# Tuning a minibinder against an F420-dependent oxidoreductase

The target is a bacterial TIGR03619 family F420-dependent LLM class oxidoreductase.

Target sequence: MKYGIAIRNMGPQSNRATFRACARCAEDAGFDALFVSDHLCIPPDQTEGSGGRYLDVLAALAYLAGMTNRIRIGVSVLVLPYRPAVLTAKQVATIQELSDERMILGVGVGWMKPEFDALGVEVHKRGAATTETLRVLHHLFGNRDAIAYRGKLVKFPAFVFEPHPKRPPIWVGGGSPKALERVVEFGDGWHPMQRAAELKPLVEDLRAQMHAAGKPEPEIVVRRGMKLDDTAAARARLDAEREAGATYFILDLGRYSDEREFSRGAENFMSKVVH

Starting binder: MKKSMAESLFDAQLDGDDGDENVSEETKAKKEELKAEFRKFYQENKAELDNIEPPYNSKFVDFLMKALKRLEE

Modelled complex:
């Protein structure tokens, strides 16, 4: 199993010093990857935990690319409908280039209607927009030659697309039948909401569909909080995720107060729960 | 009017991708009942539900999965 950790790009913990210290700690503690989250504009009544402070997720990943050396850097998850498909492809290519191909692209349809409204994007079309952006990503990254694209929502003539790094792994979020269809068609992994107890039969079905489609085994990516004060209980919970079929575990330490609390949790998890 | 992030995500998950046009009045009433139940649950469990943001909060996910099952009956 591979291990990731969520870094808060939101709230008071997203100040420059704490953000940098937590990213360095994640790398030094031996996590396989670190992850940031996507929000833009938070209504005043929905700011709990963040205070409405969010660093833009793609700008934050570009910053992390420049200050980390070995750890993978990802988003859990990018709301694909929020940004034009070609712009997303350019930003992803840039982050992948500047990180020496360390990006991981977790994607989702999103859900926060006020953000959709502020962006001029229709929330009821988010599924179609997500599918179309995934097609555009595969088109641009999958073809070195300039080839025109004609889709239902996006159309462009033959463009030179440079830089042209390797496409990052795409982890598709959500638990709906449509989300699973997107995993099979476009994804390298699945990032479900389901808990371990419900996960195993869904994973078995997804693996069968991937195999029938001639696709590699998918990553099964879970993001969880964990109490670390009882090491045996923490190990048992991690084992349950593995037994359910998880291949990637993203630790979420919640609202840690500072980089010292983050470091204690991250180091404890890696040294006592994992190893 | 005033909603937490958890309440907004719960509503969005319960409403799904379907437009209201494809949903019976009985189902709409059931959704509103479940939303009201979650609002009470949120107020009773605010500290835990705010500590880890949805959808990664286990207390949120457990309630949501039970609500979705009840909606299917």

Every structure and every effect on binding here is a computational prediction, not a measurement.

## 1. Tyr42Ile

Could Tyr42Ile boost the binder's affinity?

Prediction: No, it likely reduces binding sharply. Tyr42, in the binder's second helix, only grazes target Glu48, yet with isoleucine the complex cannot be modelled confidently. So slight a contact doesn't explain this; the ring may support the binder's own fold.

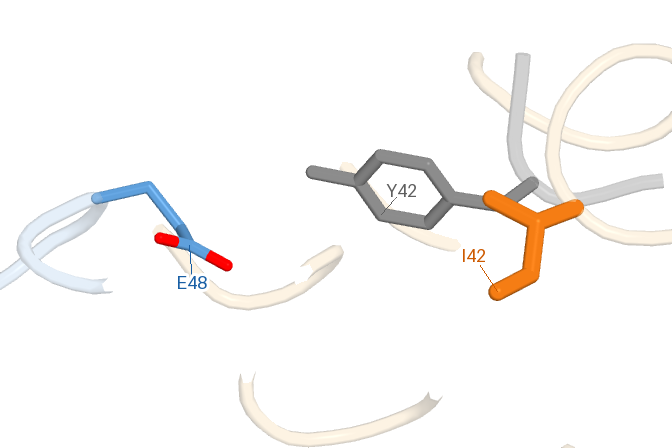
Tyr42Ile overlaid on the parent's pose near Glu48, with the old side chain gray, the new one orange and target residues blue. Only one of the repeated predictions is pictured each time, with dashes for its possible hydrogen bonds; the text counts only contacts that most of the models share.

## 2. Glu53Tyr + Met65Asn

Does Glu53Tyr + Met65Asn make a weaker binder?

Prediction: Not weaker, just about equivalent. Loop residue 53 trades a hydrogen bond to target Tyr54 for one to His39, and rests against His39 and Trp111. In the third helix, Asn65 keeps methionine's contact with target Glu198 and adds Gln194. The starting binder remains the parent.

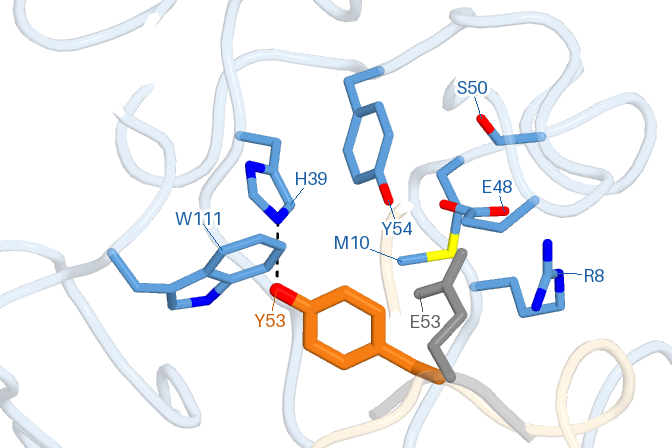
Glu53Tyr with target His39, Tyr54 and Trp111.

## 3. Asp17Pro + Tyr56Leu

Would Asp17Pro + Tyr56Leu be a step backward?

Prediction: No, more like standing still. Loop residue 17 gives up its salt bridge to target Arg126 for packing and backbone hydrogen bonds around Arg126 and Gly127. Leu56, lacking tyrosine's hydroxyl and ring, loses the hydrogen bonds to target Ser76 and the packing against Arg223. The pose shifts, and gains may offset losses.

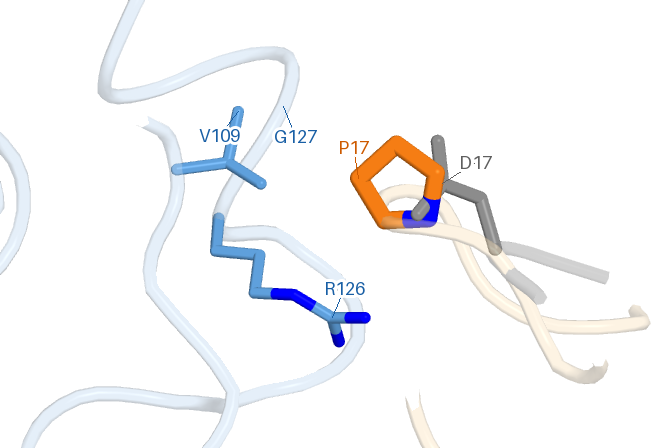
Asp17Pro with target Val109, Arg126 and Gly127.

## 4. Ala12Tyr + Met65Arg

Could Ala12Tyr + Met65Arg strengthen binding?

Prediction: No, it likely weakens it, and no reliable pose emerges. Ala12, in the first helix, sits just beside target Trp111 and Arg126, where a tyrosine may not fit. Arg65 replaces the methionine resting on target Glu198 and could also be responsible.

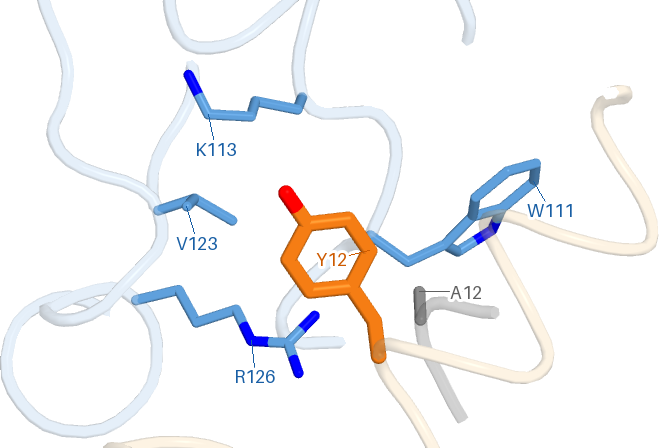
Ala12Tyr with target Trp111 and Arg126.

## 5. Ser4Met + Leu64Ala

Is the binder weaker with Ser4Met + Leu64Ala?

Prediction: No, roughly equivalent. Near the binder's N-terminus, Met4 settles against target Gln46, which serine only brushed. In the third helix, Ala64 loses leucine's faint contact with target Met193. Both positions look peripheral.

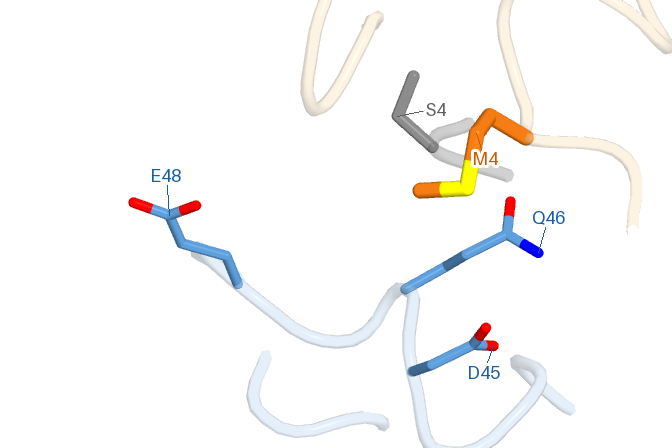
Ser4Met with target Asp45, Gln46 and Glu48.

## 6. Asp17Glu

Would Asp17Glu set the binder back?

Prediction: No, it is a step forward. Aspartate paired with target Arg126. Glutamate, one carbon longer, pairs with Arg182, lies against Val109, Arg126, Gly127 and Lys178, and forms a backbone hydrogen bond with Gly127. Asp17 also reached Arg182 in design 2 without a net gain, so the benefit probably comes from combining charge with fuller packing. This becomes the parent.

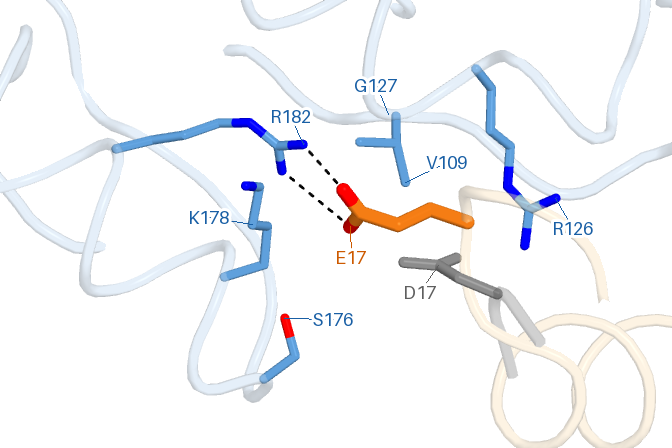
Asp17Glu with target Val109, Arg126, Gly127, Lys178 and Arg182.

## 7. Glu53Met

Could Glu53Met raise affinity?

Prediction: No, binding likely stays level. In this parent, Glu53 forms salt bridges with target Arg8 and Arg255 but sits near the like-charged Glu48. Neutral methionine sheds both attraction and repulsion, which may cancel, and only skims target His39, Tyr54 and Arg223.

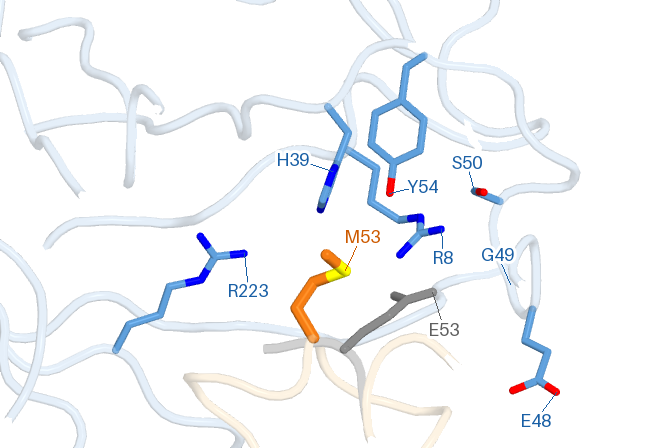
Glu53Met with target Arg8, His39, Glu48 and Tyr54.

## 8. Ser8Glu + Pro55Gln

Does Ser8Glu + Pro55Gln weaken the binder?

Prediction: Not weaker; stronger, in fact. In the first helix, Glu8 keeps serine's hydrogen bond to target Gln46 and extends its packing from Trp111 to Met112 and Pro114. Loop residue 55 loses proline's contacts with target Arg224 and Asp252. Glutamate's reach is a plausible cause, though neither mutation is tested alone. Both carry forward.

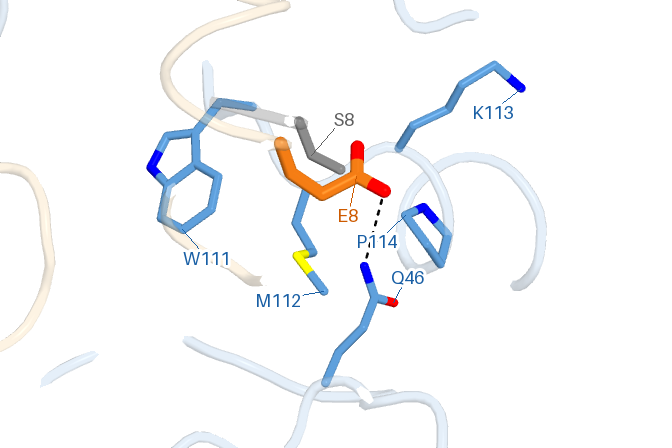
Ser8Glu with target Gln46, Trp111, Met112 and Pro114.

## 9. Glu17Phe

Would Glu17Phe be a step backward?

Prediction: Yes, binding worsens. Phenylalanine still touches target Val109 and Arg126, but loses Gly127, Lys178 and the salt bridge to Arg182. An uncharged ring seems a poor substitute for an acid in this basic patch.

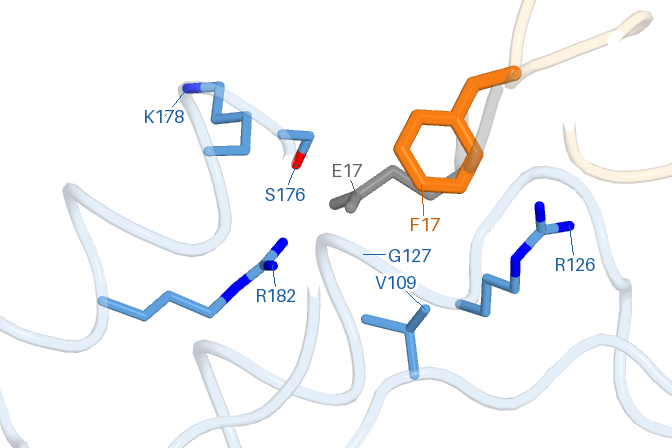
Glu17Phe with target Val109, Arg126, Lys178 and Arg182.

## 10. Gly19Thr + Glu53Trp

Could Gly19Thr + Glu53Trp tighten binding?

Prediction: No, it likely stays about the same. Loop residue 19 gains a backbone hydrogen bond with target His124. Trp53 exchanges a salt bridge to target Arg8, and an unfavorable approach to Asp252, for packing against His39, Glu48 and Tyr54. As in design 2, an aromatic ring here adds contact without evident benefit.

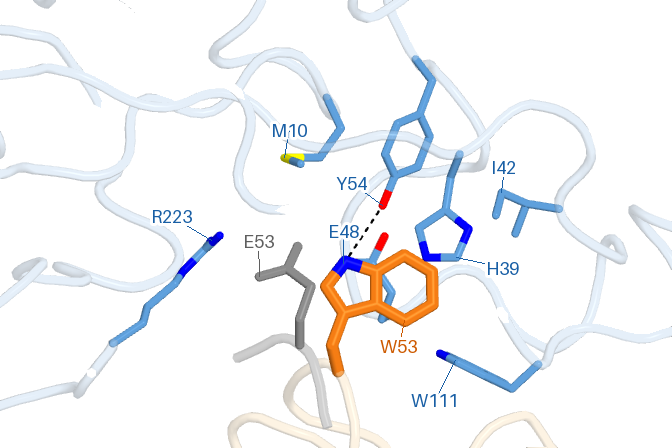
Glu53Trp with target His39, Glu48 and Tyr54.

## 11. Glu17Arg + Ile52Lys

Does Glu17Arg + Ile52Lys make a weaker binder?

Prediction: Yes, a much weaker one. Arg17 holds no lasting contact with the target, plausibly repelled by Arg126, Lys178 and Arg182. Loop residue 52 loses isoleucine's packing against target Asp252, and the lysine only brushes Gly225 and Arg255. Either added positive charge could contribute.

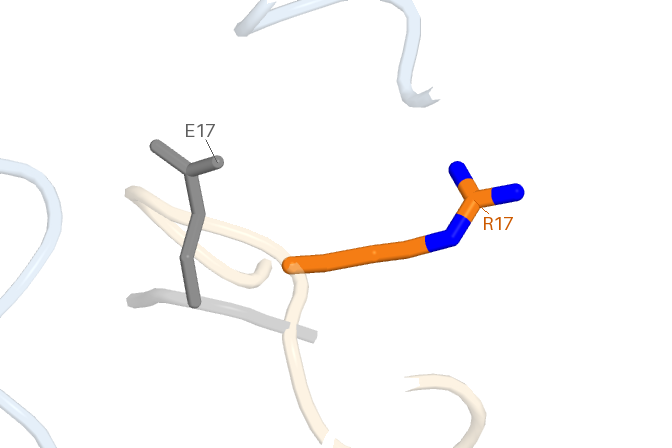
Glu17Arg with the old binder overlaid on the new pose, where no target residue is near enough to draw.

## 12. Lys2Arg + Glu8Ser

Would Lys2Arg + Glu8Ser cost the binder ground?

Prediction: Yes, binding worsens. Arg2, near the N-terminus, leans on target Asp45 just as lysine did. Ser8 keeps target Trp111 but loses Gln46, Met112 and Pro114. Together with design 8, this suggests that the longer side chain at position 8 matters.

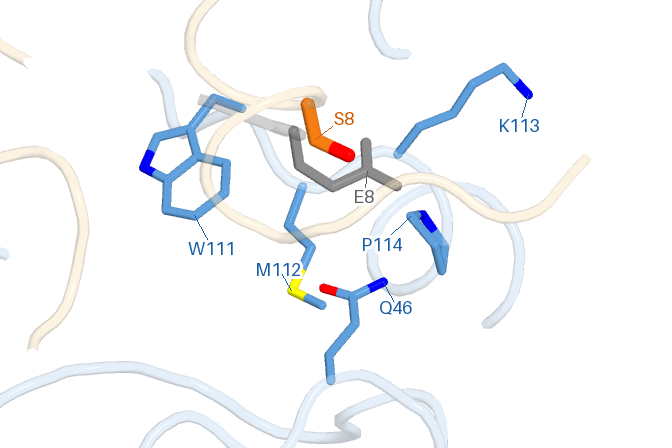
Glu8Ser with target Gln46, Trp111, Met112 and Pro114.

## 13. Leu9Glu + Pro54Ala

Could Leu9Glu + Pro54Ala improve affinity?

Prediction: No, it likely reduces it. Leu9 in the first helix and Pro54 in a loop both rest on target Trp111. Glu9 still touches it but brings a charge to a largely nonpolar surface, while Ala54 loses contact. Both changes plausibly erode the hydrophobic packing around this ring.

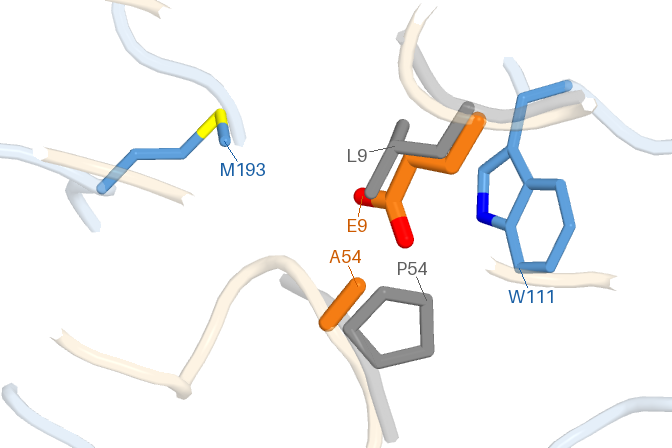
Leu9Glu + Pro54Ala with target Trp111 and Met193.

## 14. Glu8Pro + Phe60Lys

Is binding weaker with Glu8Pro + Phe60Lys?

Prediction: Yes, far weaker, with no trustworthy pose. Proline removes Glu8's contacts with target Gln46, Trp111, Met112 and Pro114, and may disrupt the first helix. Phe60, in the third helix, hardly reaches target Met193, so any harm from lysine may be to the binder's own core.

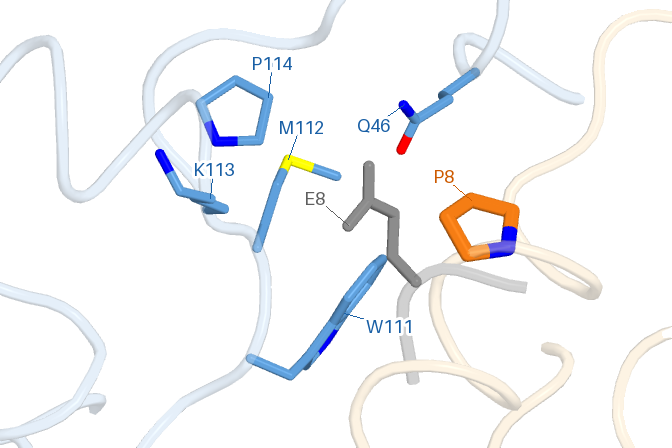
Glu8Pro with target Gln46, Trp111, Met112 and Pro114.

## 15. Lys2His + Gly19Leu

Would Lys2His + Gly19Leu be a step backward?

Prediction: No, a step forward. His2 loses lysine's steady contact with target Asp45. Leu19 forms a backbone hydrogen bond with target His124, and the binder's neighboring Asp18 gains contacts with target Lys125 and Arg126. Design 10 made those same contacts and stayed level, so they don't fully explain the gain. Both mutations join the parent.

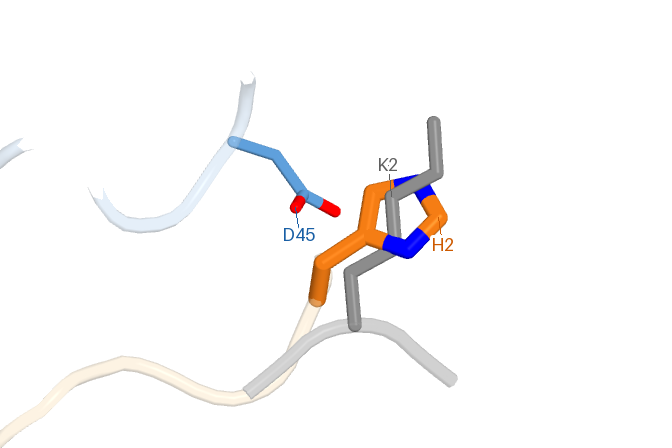
Lys2His with target Asp45.

## 16. Ile52Asp + Glu53Gln

Could Ile52Asp + Glu53Gln boost affinity?

Prediction: Yes, it likely does. Residue 52 leaves target Asp252 to form a salt bridge with Arg8 and rest against Glu48. Gln53 loses glutamate's hydrogen bond to target His39 and makes only light contacts. Moving the acid one place along the loop may position it better, though the two mutations are not separated. Both are kept.

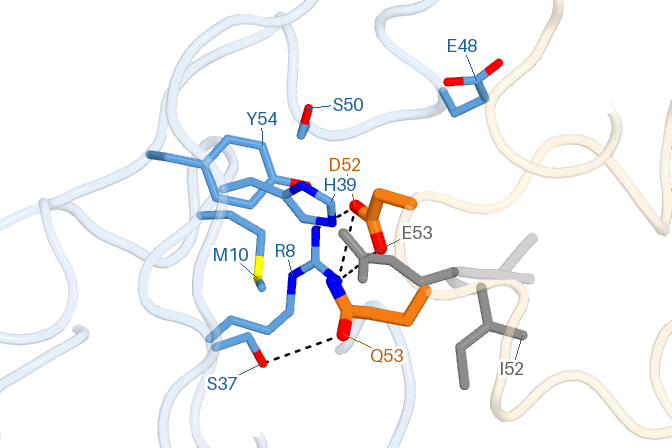
Ile52Asp + Glu53Gln near target Arg8, His39 and Glu48, with the old binder overlaid on the new pose.

## The resulting binder

Design 16 is the best overall, with a confidently modelled interface and far better predicted binding than the start. It carries Lys2His + Ser8Glu + Asp17Glu + Gly19Leu + Ile52Asp + Glu53Gln + Pro55Gln.

Final binder: MHKSMAEELFDAQLDGEDLDENVSEETKAKKEELKAEFRKFYQENKAELDNDQPQYNSKFVDFLMKALKRLEE

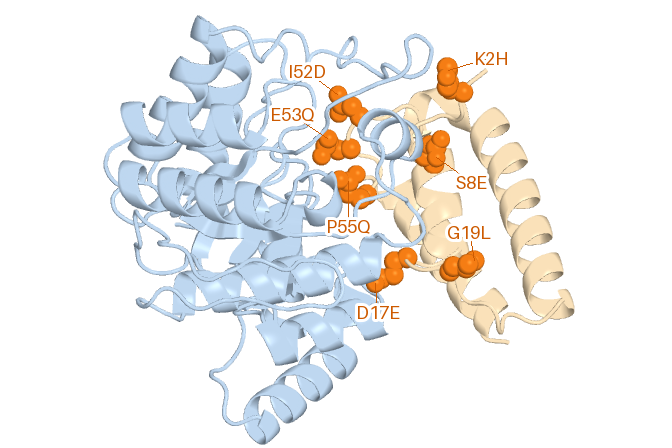
The whole final complex, with the target pale blue, the binder pale orange and side chains that differ from the start as orange spheres.

## What this target wants

The predictions favor close packing around target Trp111, supplied by the binder's nonpolar Met5, Leu9, Ala12 and Pro54. At binder position 8 they favor glutamate, long enough to reach target Met112 and Pro114 too.

They also favor well-placed acids. The clearest case is binder Glu17, which pairs with target Arg182 and packs beside Lys178. Binder Asp52 pairs with target Arg8, and Asp62, never varied, with Arg195. Binder residues 16, 18 and 19 add hydrogen bonds to the target backbone between His124 and Ala128. Binder Tyr56 bonds to target Ser76 but may be replaceable, and position 53 tolerates varied side chains.

The predictions argue against phenylalanine at binder position 17 and isoleucine at 42. With less certainty, because these come in pairs, they disfavor positive charge at 17 or 52, serine or proline at 8, bulk at 12, charge at 9 or 60, and alanine at 54.